The target is a STAS domain-containing protein from Streptomyces, possibly a single domain of it.

Target sequence: MPPSRFSVRHQDRGTRVAITVVGDIDLTTAPLVRGALARCLPARTVDVDLTGVGFCDVSALNVFVAAAEAIGRTGAVLRLHRPPDSLVRVVRITGCALHLSSPRPAGEGRGEALPSPLAG

Starting minibinder sequence: MSEEELDRLIEEALRLLREKLGMSEAEIRAWRRRLEYYRRRLSPEEFRVYVEYNVYGQVAAGSEEAREAARQIREEAGPRYERLVRRARRR

The predicted pose of the binder on its target:
Amino acid sequence: MPPSRFSVRHQDRGTRVAITVVGDIDLTTAPLVRGALARCLPARTVDVDLTGVGFCDVSALNVFVAAAEAIGRTGAVLRLHRPPDSLVRVVRITGCALHLSSPRPAGEGRGEALPSPLAG
Amino acid sequence: MSEEELDRLIEEALRLLREKLGMSEAEIRAWRRRLEYYRRRLSPEEFRVYVEYNVYGQVAAGSEEAREAARQIREEAGPRYERLVRRARRR
């Protein structure tokens, strides 16, 4: 399903830049996240709030890894806050060097992409 | 690819995610929904690249025996997948 609501918000907070993503990050939405992160260069620390993200495919991983590398070259850091279980699993499996913090409690914020409990 | 072949590709992908990565039934339902969505939006060849990168790449990365194969899948599929991302955005 295409995400019914997807948004990326950018806030310059002086020494840090905050990015807030709501919705799923997949093949079609990942470019929007990539663009927002590219605008943070040359960057201070970048904090991405993923509380509102329900589902990630590997497109999300690619975006965040590339951004972390680019930001790291400037001496700054990319941090992902409250990532969904799907992203945490992929990061752990692949061994990607991403800074994940405050993983969400089980079941919370599984998001708008949750499987339908019944055909409607 | 025929519709039957696409059905088999999806079912095998979901089986691998469940069996090799231990995904929950809720996660499998989310992946089924996503795979069915992209099956309808992508050509069969594009859909195979999507599955290859998003499913086989994850499964291979989760296996010690297949770690080198996972690296190769990511290297071979990555440029094709990035083209796919660009084309999907244009639709």

All structures and outcomes described here are model predictions rather than experimental results.

The first variant makes the binder substitutions p.Met23Phe and p.Pro79Arg, and its predicted engagement of the target wanes sharply. Met23, in a loop, rests against the target's Arg89, while Pro79 in helix 4 makes no stable contact. The variant has no reliable modelled placement, and the old contacts do not explain why. The starting design remains the parent sequence.

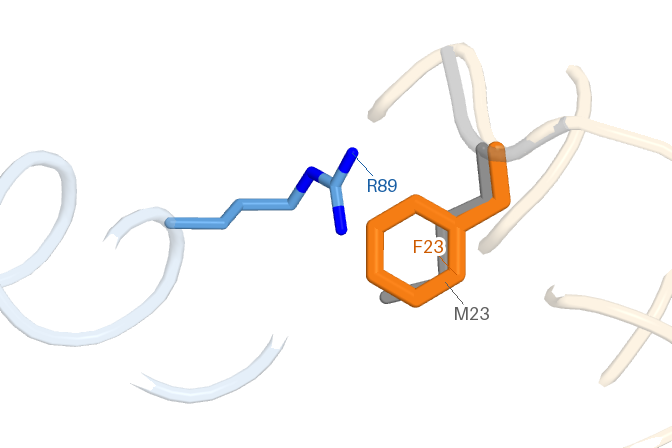
The p.Met23Phe site near target Arg89, superposed on the parent's pose, with the old side chain gray, the new one orange and target residues blue. Each close-up shows one of several predicted models, with close polar atoms joined by dashes; the text follows the consensus of the predictions, so the two can differ.

With p.Asn54Leu and p.Val85Met in place, the target is predicted to be engaged far worse than by the parent sequence. Asn54 in helix 3 lies against target Asp57 and Val58 and hydrogen-bonds to the Val58 backbone, which a leucine side chain cannot do. Val85 in helix 4 meets target Leu27 and Pro31, where the longer methionine may fit poorly. No dependable pose emerges, and either change could be responsible.

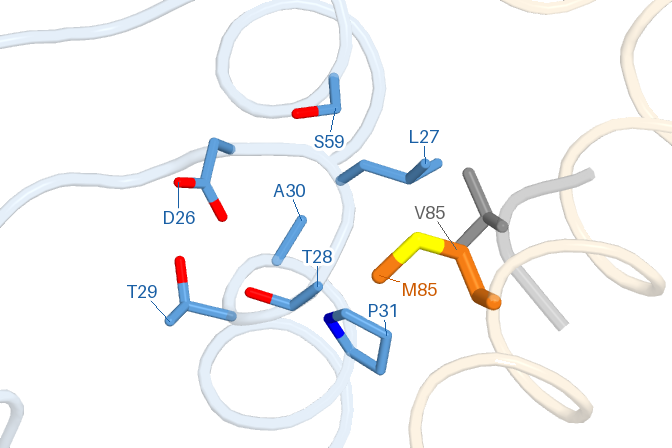
The p.Val85Met site beside target Asp26 to Pro31 and Ser59.

Following p.Tyr53Glu and p.Val85Ile, the complex shows severely impaired predicted binding. Tyr53 in helix 3 covers target Val58 and hydrogen-bonds to target Asn62. Glutamate replaces that ring with a charge beside a nonpolar side chain, plausibly a greater disturbance than isoleucine's extra carbon at position 85. Without a trustworthy pose or separate variants, this remains an inference.

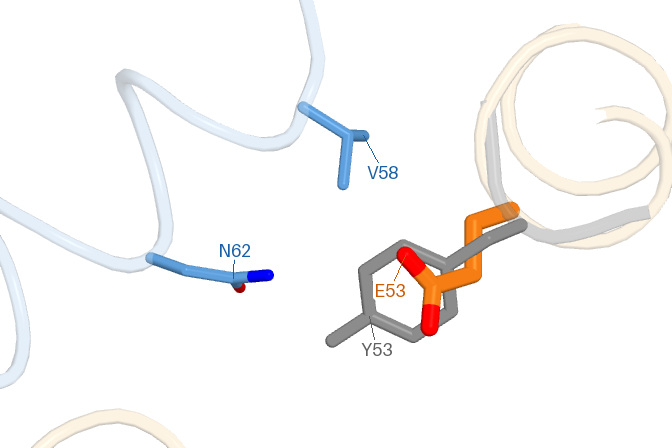
The p.Tyr53Glu site with target Val58 and Asn62.

Predicted engagement by the p.Leu35Phe and p.Arg87Glu variant persists essentially unchanged. Neither position, in helices 2 and 4 respectively, holds a lasting contact with the target before or after. An added ring and a reversed charge appear tolerable here, but the parent sequence is kept.

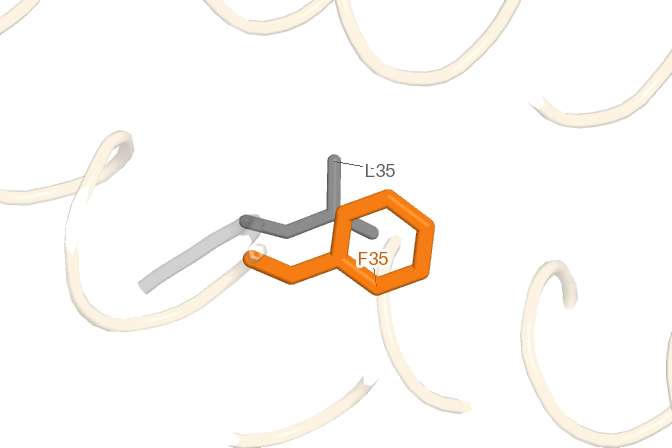
The p.Leu35Phe site, with no target residue near enough to draw.

With p.Ala26Leu and p.Arg33Val in place, modelled engagement is far poorer than with the parent sequence. Both positions lie in helix 2 without consistent target contacts, so the interface does not explain why the model can no longer place the binder with confidence. Valine, branched close to the backbone, may suit the helix less than arginine does.

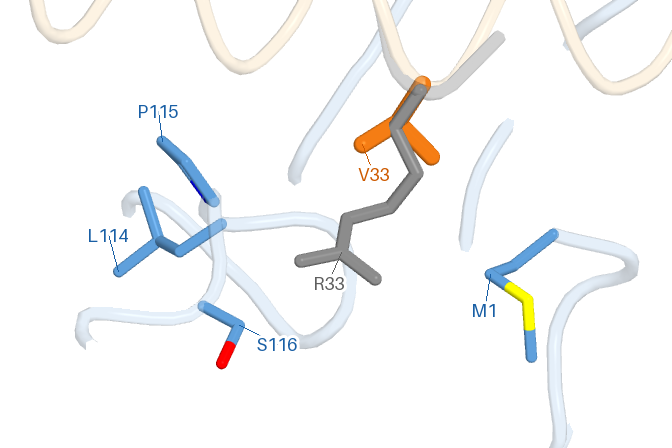
The p.Arg33Val site, superposed on the parent's pose, with target Met1 and Leu114 to Ser116.

Following p.Met23Glu, p.Arg33Gly, p.Tyr37Arg and p.Tyr38Lys, computed binding is greatly impaired, and no convincing pose remains. In the parent sequence, Met23 touches target Arg89 and Tyr37 touches target Met1 and Pro2. Tyr38 in helix 2 lies along target Asp26, Leu27 and Thr28, hydrogen-bonding to Asp26 and Thr28. Lysine is unlikely to reproduce that combination of flat surface and hydroxyl, and glycine may loosen the same helix, although the effects cannot be separated.

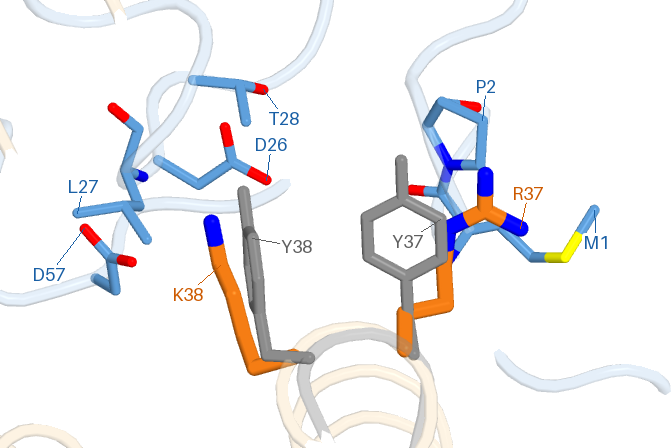
The p.Tyr38Lys and p.Tyr37Arg sites, superposed on the parent's pose, with target Met1, Pro2, Asp26 to Thr28 and Asp57.

Engagement by the variant carrying p.Leu21Ile, p.Tyr37Pro, p.Tyr53Trp and p.Ala61Leu is predicted to fall steeply. Leu21 in helix 1 and Ala61 in helix 3 both meet target Ile93, so their replacements reshape a nonpolar contact. Proline lacks the backbone NH that helix 2 would use at position 37, and tryptophan lacks the hydroxyl that Tyr53 offers target Asn62. Any of these could underlie the uncertain placement.

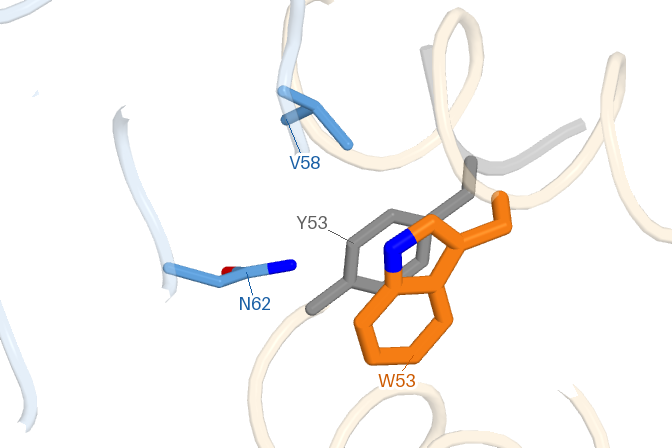
The p.Tyr53Trp site with target Val58 and Asn62.

With p.Trp31Leu and p.Arg33His in place, the target is expected to be engaged much less well than by the parent sequence. Trp31 in helix 2 lies against target Phe55 and Asp57, a surface that the smaller leucine probably covers less fully. The variant finds no secure pose. Position 33 has also changed in every variant that alters it and loses the pose this way, so the tryptophan cannot take sole blame.

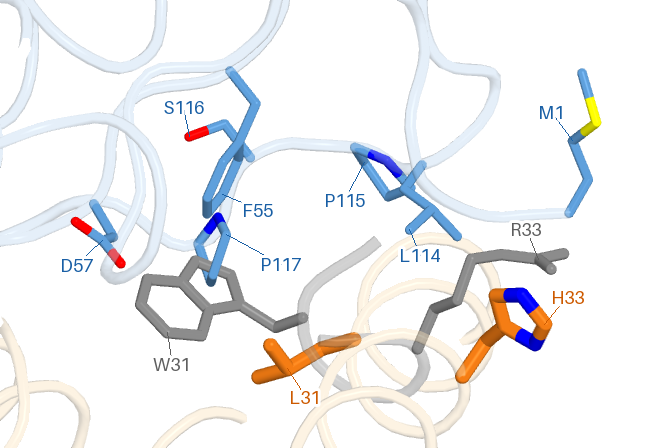
The p.Arg33His and p.Trp31Leu sites with target Met1, Phe55, Asp57 and Leu114 to Pro117.

Following p.Ile28Val and p.Gly57Ala, the complex shows improved predicted binding. Neither position has a persistent target contact in either design, so the contacts offer no explanation. Alanine favors helices more than glycine does and may steady helix 3, which presents Tyr53 and Asn54 to the target, though trimming position 28 in helix 2 could also contribute. This variant becomes the parent sequence.

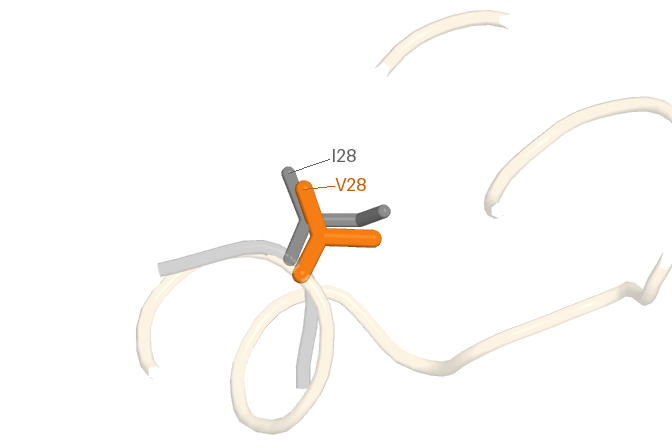
The p.Ile28Val site, with no target residue within drawing range.

Modelled engagement by the p.Glu27Tyr, p.Tyr53Arg, p.Leu84Val and p.Arg89Ala variant drops heavily, leaving no reliable pose. Glu27 in helix 2 forms a salt bridge with the target's Arg89, which neutral tyrosine cannot maintain, and Tyr53 again gives up its ring against target Val58. In helix 4, Leu84 only grazes target Leu27, and the binder's own Arg89 leans on target Pro31. Both are shortened, so several contacts are put at risk together.

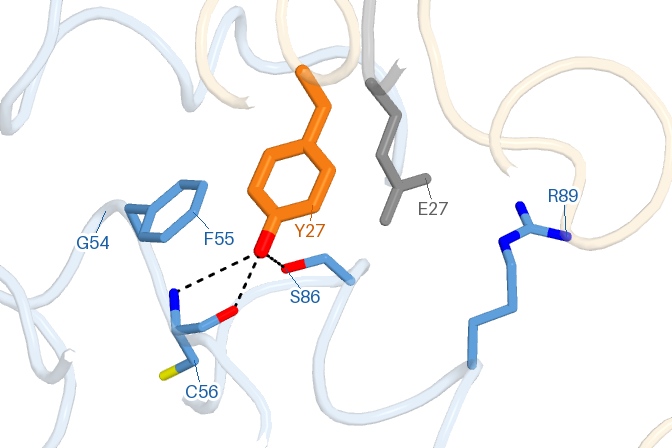
The p.Glu27Tyr site with target Gly54 to Cys56, Ser86 and Arg89.

With p.Arg34Glu and p.Tyr81Phe in place, predicted engagement is far below that of the parent sequence. The binder's Arg34, in helix 2, lies against target Phe55 and forms salt bridges with target Asp24 and Asp26, which glutamate would be expected to repel. Tyr81 in helix 4 loses the hydroxyl that bonds to target Asp57 and Ser59. Either loss of polar pairing could explain why the binder has no settled position.

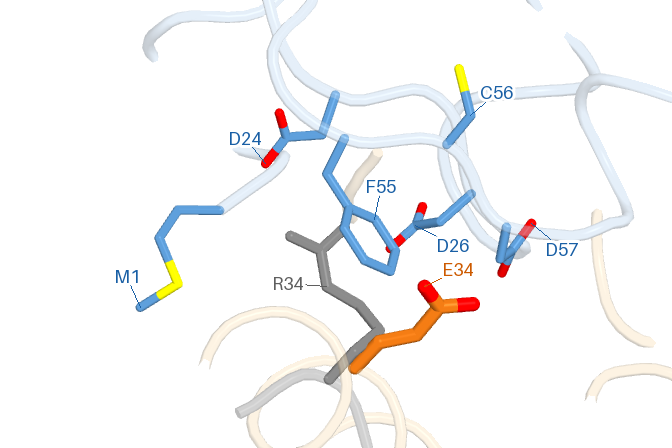
The p.Arg34Glu site, superposed on the parent's pose, with target Met1, Asp24, Asp26 and Phe55 to Asp57.

Following p.Tyr56Ile, p.Gln72Glu, p.Pro79Arg and p.Ala88Val, computed binding improves. Only position 88, in helix 4, touches the target consistently, and valine keeps its contact with target Leu27 while offering more nonpolar surface. Elsewhere, the backbone of binder Gly22 gains a hydrogen bond to target Arg89, and binder Arg34 stops packing against target Asp26 but keeps the salt bridge. Better coverage of Leu27 is a plausible cause, though not an isolated one. All four substitutions enter the parent sequence.

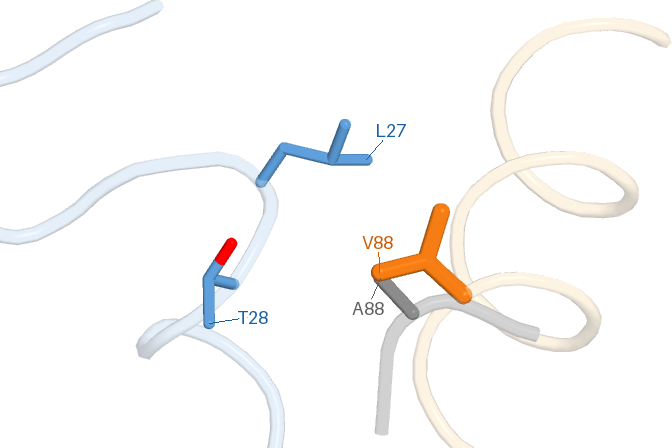
The p.Ala88Val site with target Leu27 and Thr28.

Engagement by the p.Met23Gln, p.Arg34Tyr, p.Tyr53Ile and p.Tyr81Phe variant is predicted to weaken greatly. Gln23 leaves target Arg89 and bonds to the backbone of target Ser86. Tyr34 hydrogen-bonds to target Asp24 but forfeits the salt bridges, Ile53 loses hold of target Val58 and Asn62, and Phe81 keeps its packing without the bond to target Ser59. Binder Leu21 also slips off target Ile93, and binder Tyr38 loses its bond to the target's Thr28 side chain. The new backbone bonds, including ones from binder Glu27 and Tyr38, apparently do not compensate.

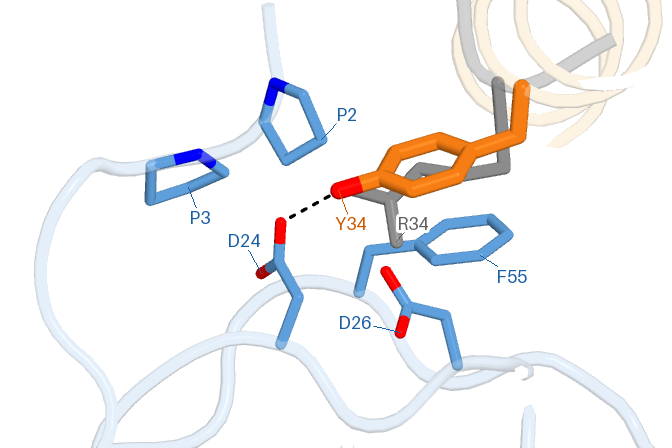
The p.Arg34Tyr site with target Pro2, Pro3, Asp24, Asp26 and Phe55.

With p.Met23Phe, p.Ala77Ile and p.Arg86Glu in place, the target is predicted to be engaged better than by the parent sequence. Phe23 retains methionine's contact with target Arg89 and extends it to target Ser86, while the two helix 4 positions stay clear of the interface. An aromatic face is a reasonable partner for arginine, and all three changes are carried forward. The design now contains both substitutions of the first variant, which suggests that their effect depends on the surrounding sequence.

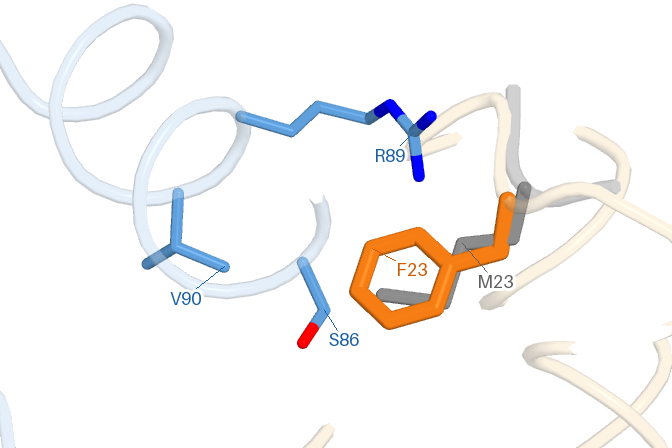
The p.Met23Phe site with target Ser86, Arg89 and Val90.

Following p.Phe23Trp and p.Ala60Leu, the complex shows a further gain in predicted binding. The larger indole keeps target Ser86 and Arg89 and also reaches target Val90, covering more of that helix. Position 60 in helix 3 forms no regular target contact, although leucine could help within the binder. The variant becomes the parent sequence.

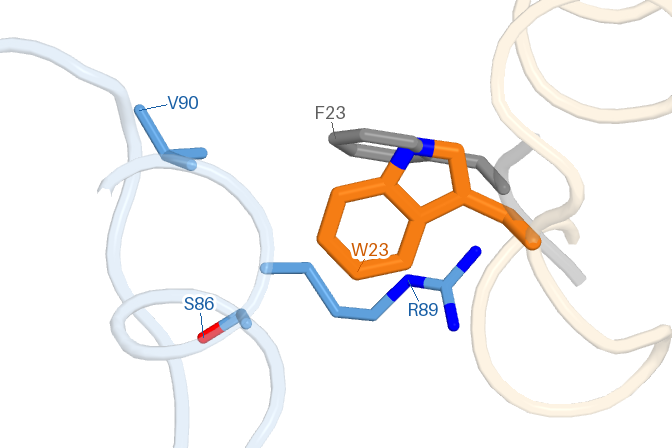
The p.Phe23Trp site with target Ser86, Arg89 and Val90.

Computed engagement by the p.Trp23Phe, p.Leu60Phe, p.Glu75Arg and p.Arg89Ala variant wanes. Phe23 holds only target Arg89, relinquishing Ser86 and Val90, and alanine at binder position 89 scarcely reaches target Pro31. Positions 60 and 75 remain out of contact. The result fits a preference for tryptophan at position 23, but lost packing at Pro31 may share the cost.

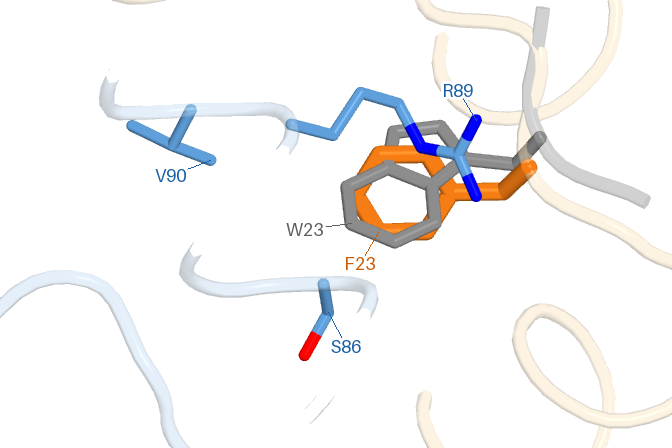
The p.Trp23Phe site with target Ser86, Arg89 and Val90.

With p.Ala26Glu, p.Tyr50Phe and p.Tyr53Phe in place, modelled engagement is far weaker than with the parent sequence, and the pose becomes unreliable. Both helix 3 rings survive, but without the hydroxyls that link Tyr50 to target Asp57 and Tyr53 to target Asn62. This suggests that ring shape alone is insufficient. However, Ala26, which has no stable contact, was also replaced in an earlier variant that lost its pose.

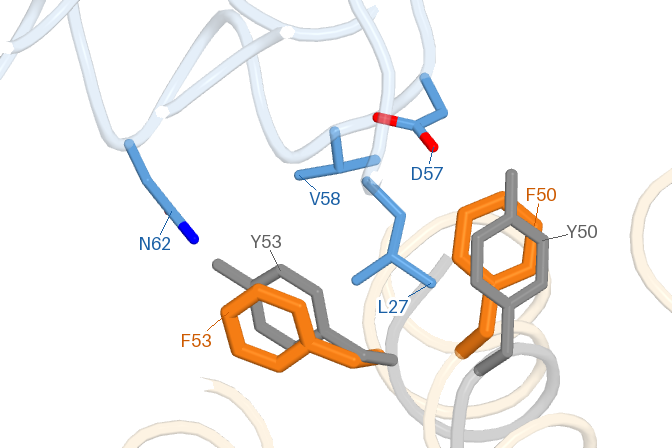
The p.Tyr53Phe and p.Tyr50Phe sites, superposed on the parent's pose, with target Leu27, Asp57, Val58 and Asn62.

Following p.Trp23Tyr, p.Glu27Thr and p.Leu42Met, predicted binding is about unchanged. Tyr23 gives up target Val90 but keeps Ser86 and Arg89 and bonds to the Ser86 backbone. Glu27 by now sits near the like charge of target Asp85, and threonine replaces that pairing with a hydrogen bond. Met42, in a loop, preserves the contact with target Leu27. Elsewhere, binder Gln58 picks up target Val90, while the salt bridge from binder Glu82 to the target's Arg34 is among the contacts lost. Gains and losses seem to cancel, and the parent sequence stays.

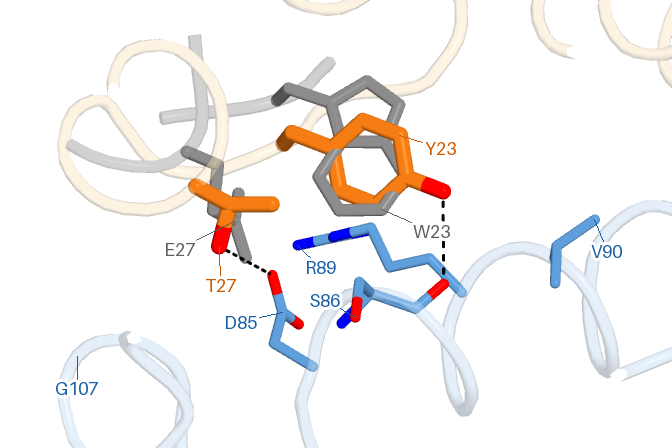
The p.Trp23Tyr and p.Glu27Thr sites with target Asp85, Ser86, Arg89, Val90 and Gly107.

Predicted engagement by the p.Ala30Ser and p.Tyr81Ala variant declines sharply, with no credible pose. Ala30 in helix 2 sits against target Phe55, where serine introduces a polar group. Alanine at position 81 removes both the ring that meets target Leu27 and Ser59 and the hydroxyl that bonds to Ser59. The latter is the larger chemical change, though its effect is not isolated.

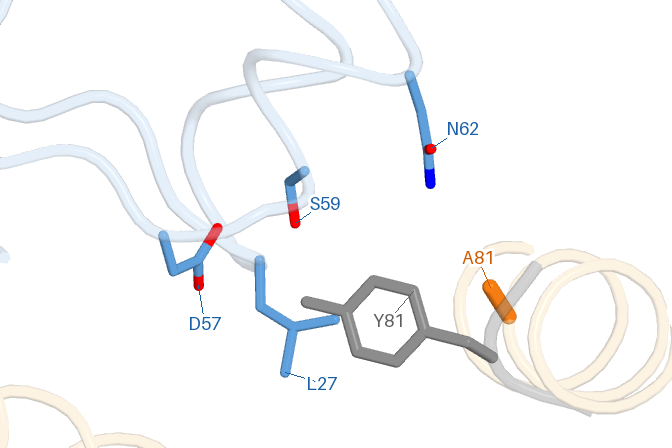
The p.Tyr81Ala site, superposed on the parent's pose, with target Leu27, Asp57, Ser59 and Asn62.

The best design overall carries p.Met23Trp, p.Ile28Val, p.Tyr56Ile, p.Gly57Ala, p.Ala60Leu, p.Gln72Glu, p.Ala77Ile, p.Pro79Arg, p.Arg86Glu and p.Ala88Val. It has a confidently modelled interface and is predicted to bind far better than the starting design.

Final sequence: MSEEELDRLIEEALRLLREKLGWSEAEVRAWRRRLEYYRRRLSPEEFRVYVEYNVIAQVLAGSEEAREAAREIREEIGRRYERLVERVRRR

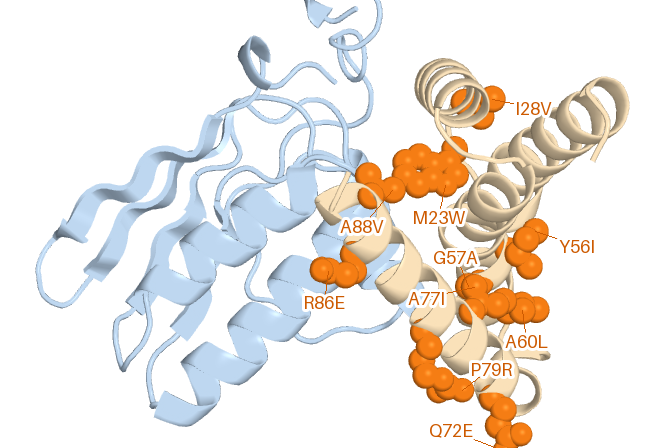
The whole final complex, with the target pale blue, the binder pale orange and side chains that differ from the start as orange spheres.

The predictions favor a binder that surrounds target Leu27 with nonpolar surface, supplied here by Tyr38, Leu42, Tyr50, Tyr81, Leu84, Val85 and Val88. They favor Ala30 and Trp31 against target Phe55, and a positive side chain at binder position 34 facing target Asp24 and Asp26. On the target helix bearing Ser86, Arg89 and Val90, they favor a large aromatic residue at position 23, with Leu21 alongside on target Ile93.

The polar groups bordering these patches appear to need partners: binder Tyr38 for target Asp26 and Thr28, Tyr50 for Asp57, Tyr53 for Asn62, Tyr81 for Ser59, and Asn54 for the Val58 backbone. The predictions argue against removing those hydrogen-bonding groups, taking the positive charge from position 34, or placing proline or glycine within helix 2. Positions outside the interface also deserve care, since changes confined to them can raise or lower predicted binding. Because every variant combines substitutions, each of these preferences is an inference from grouped changes.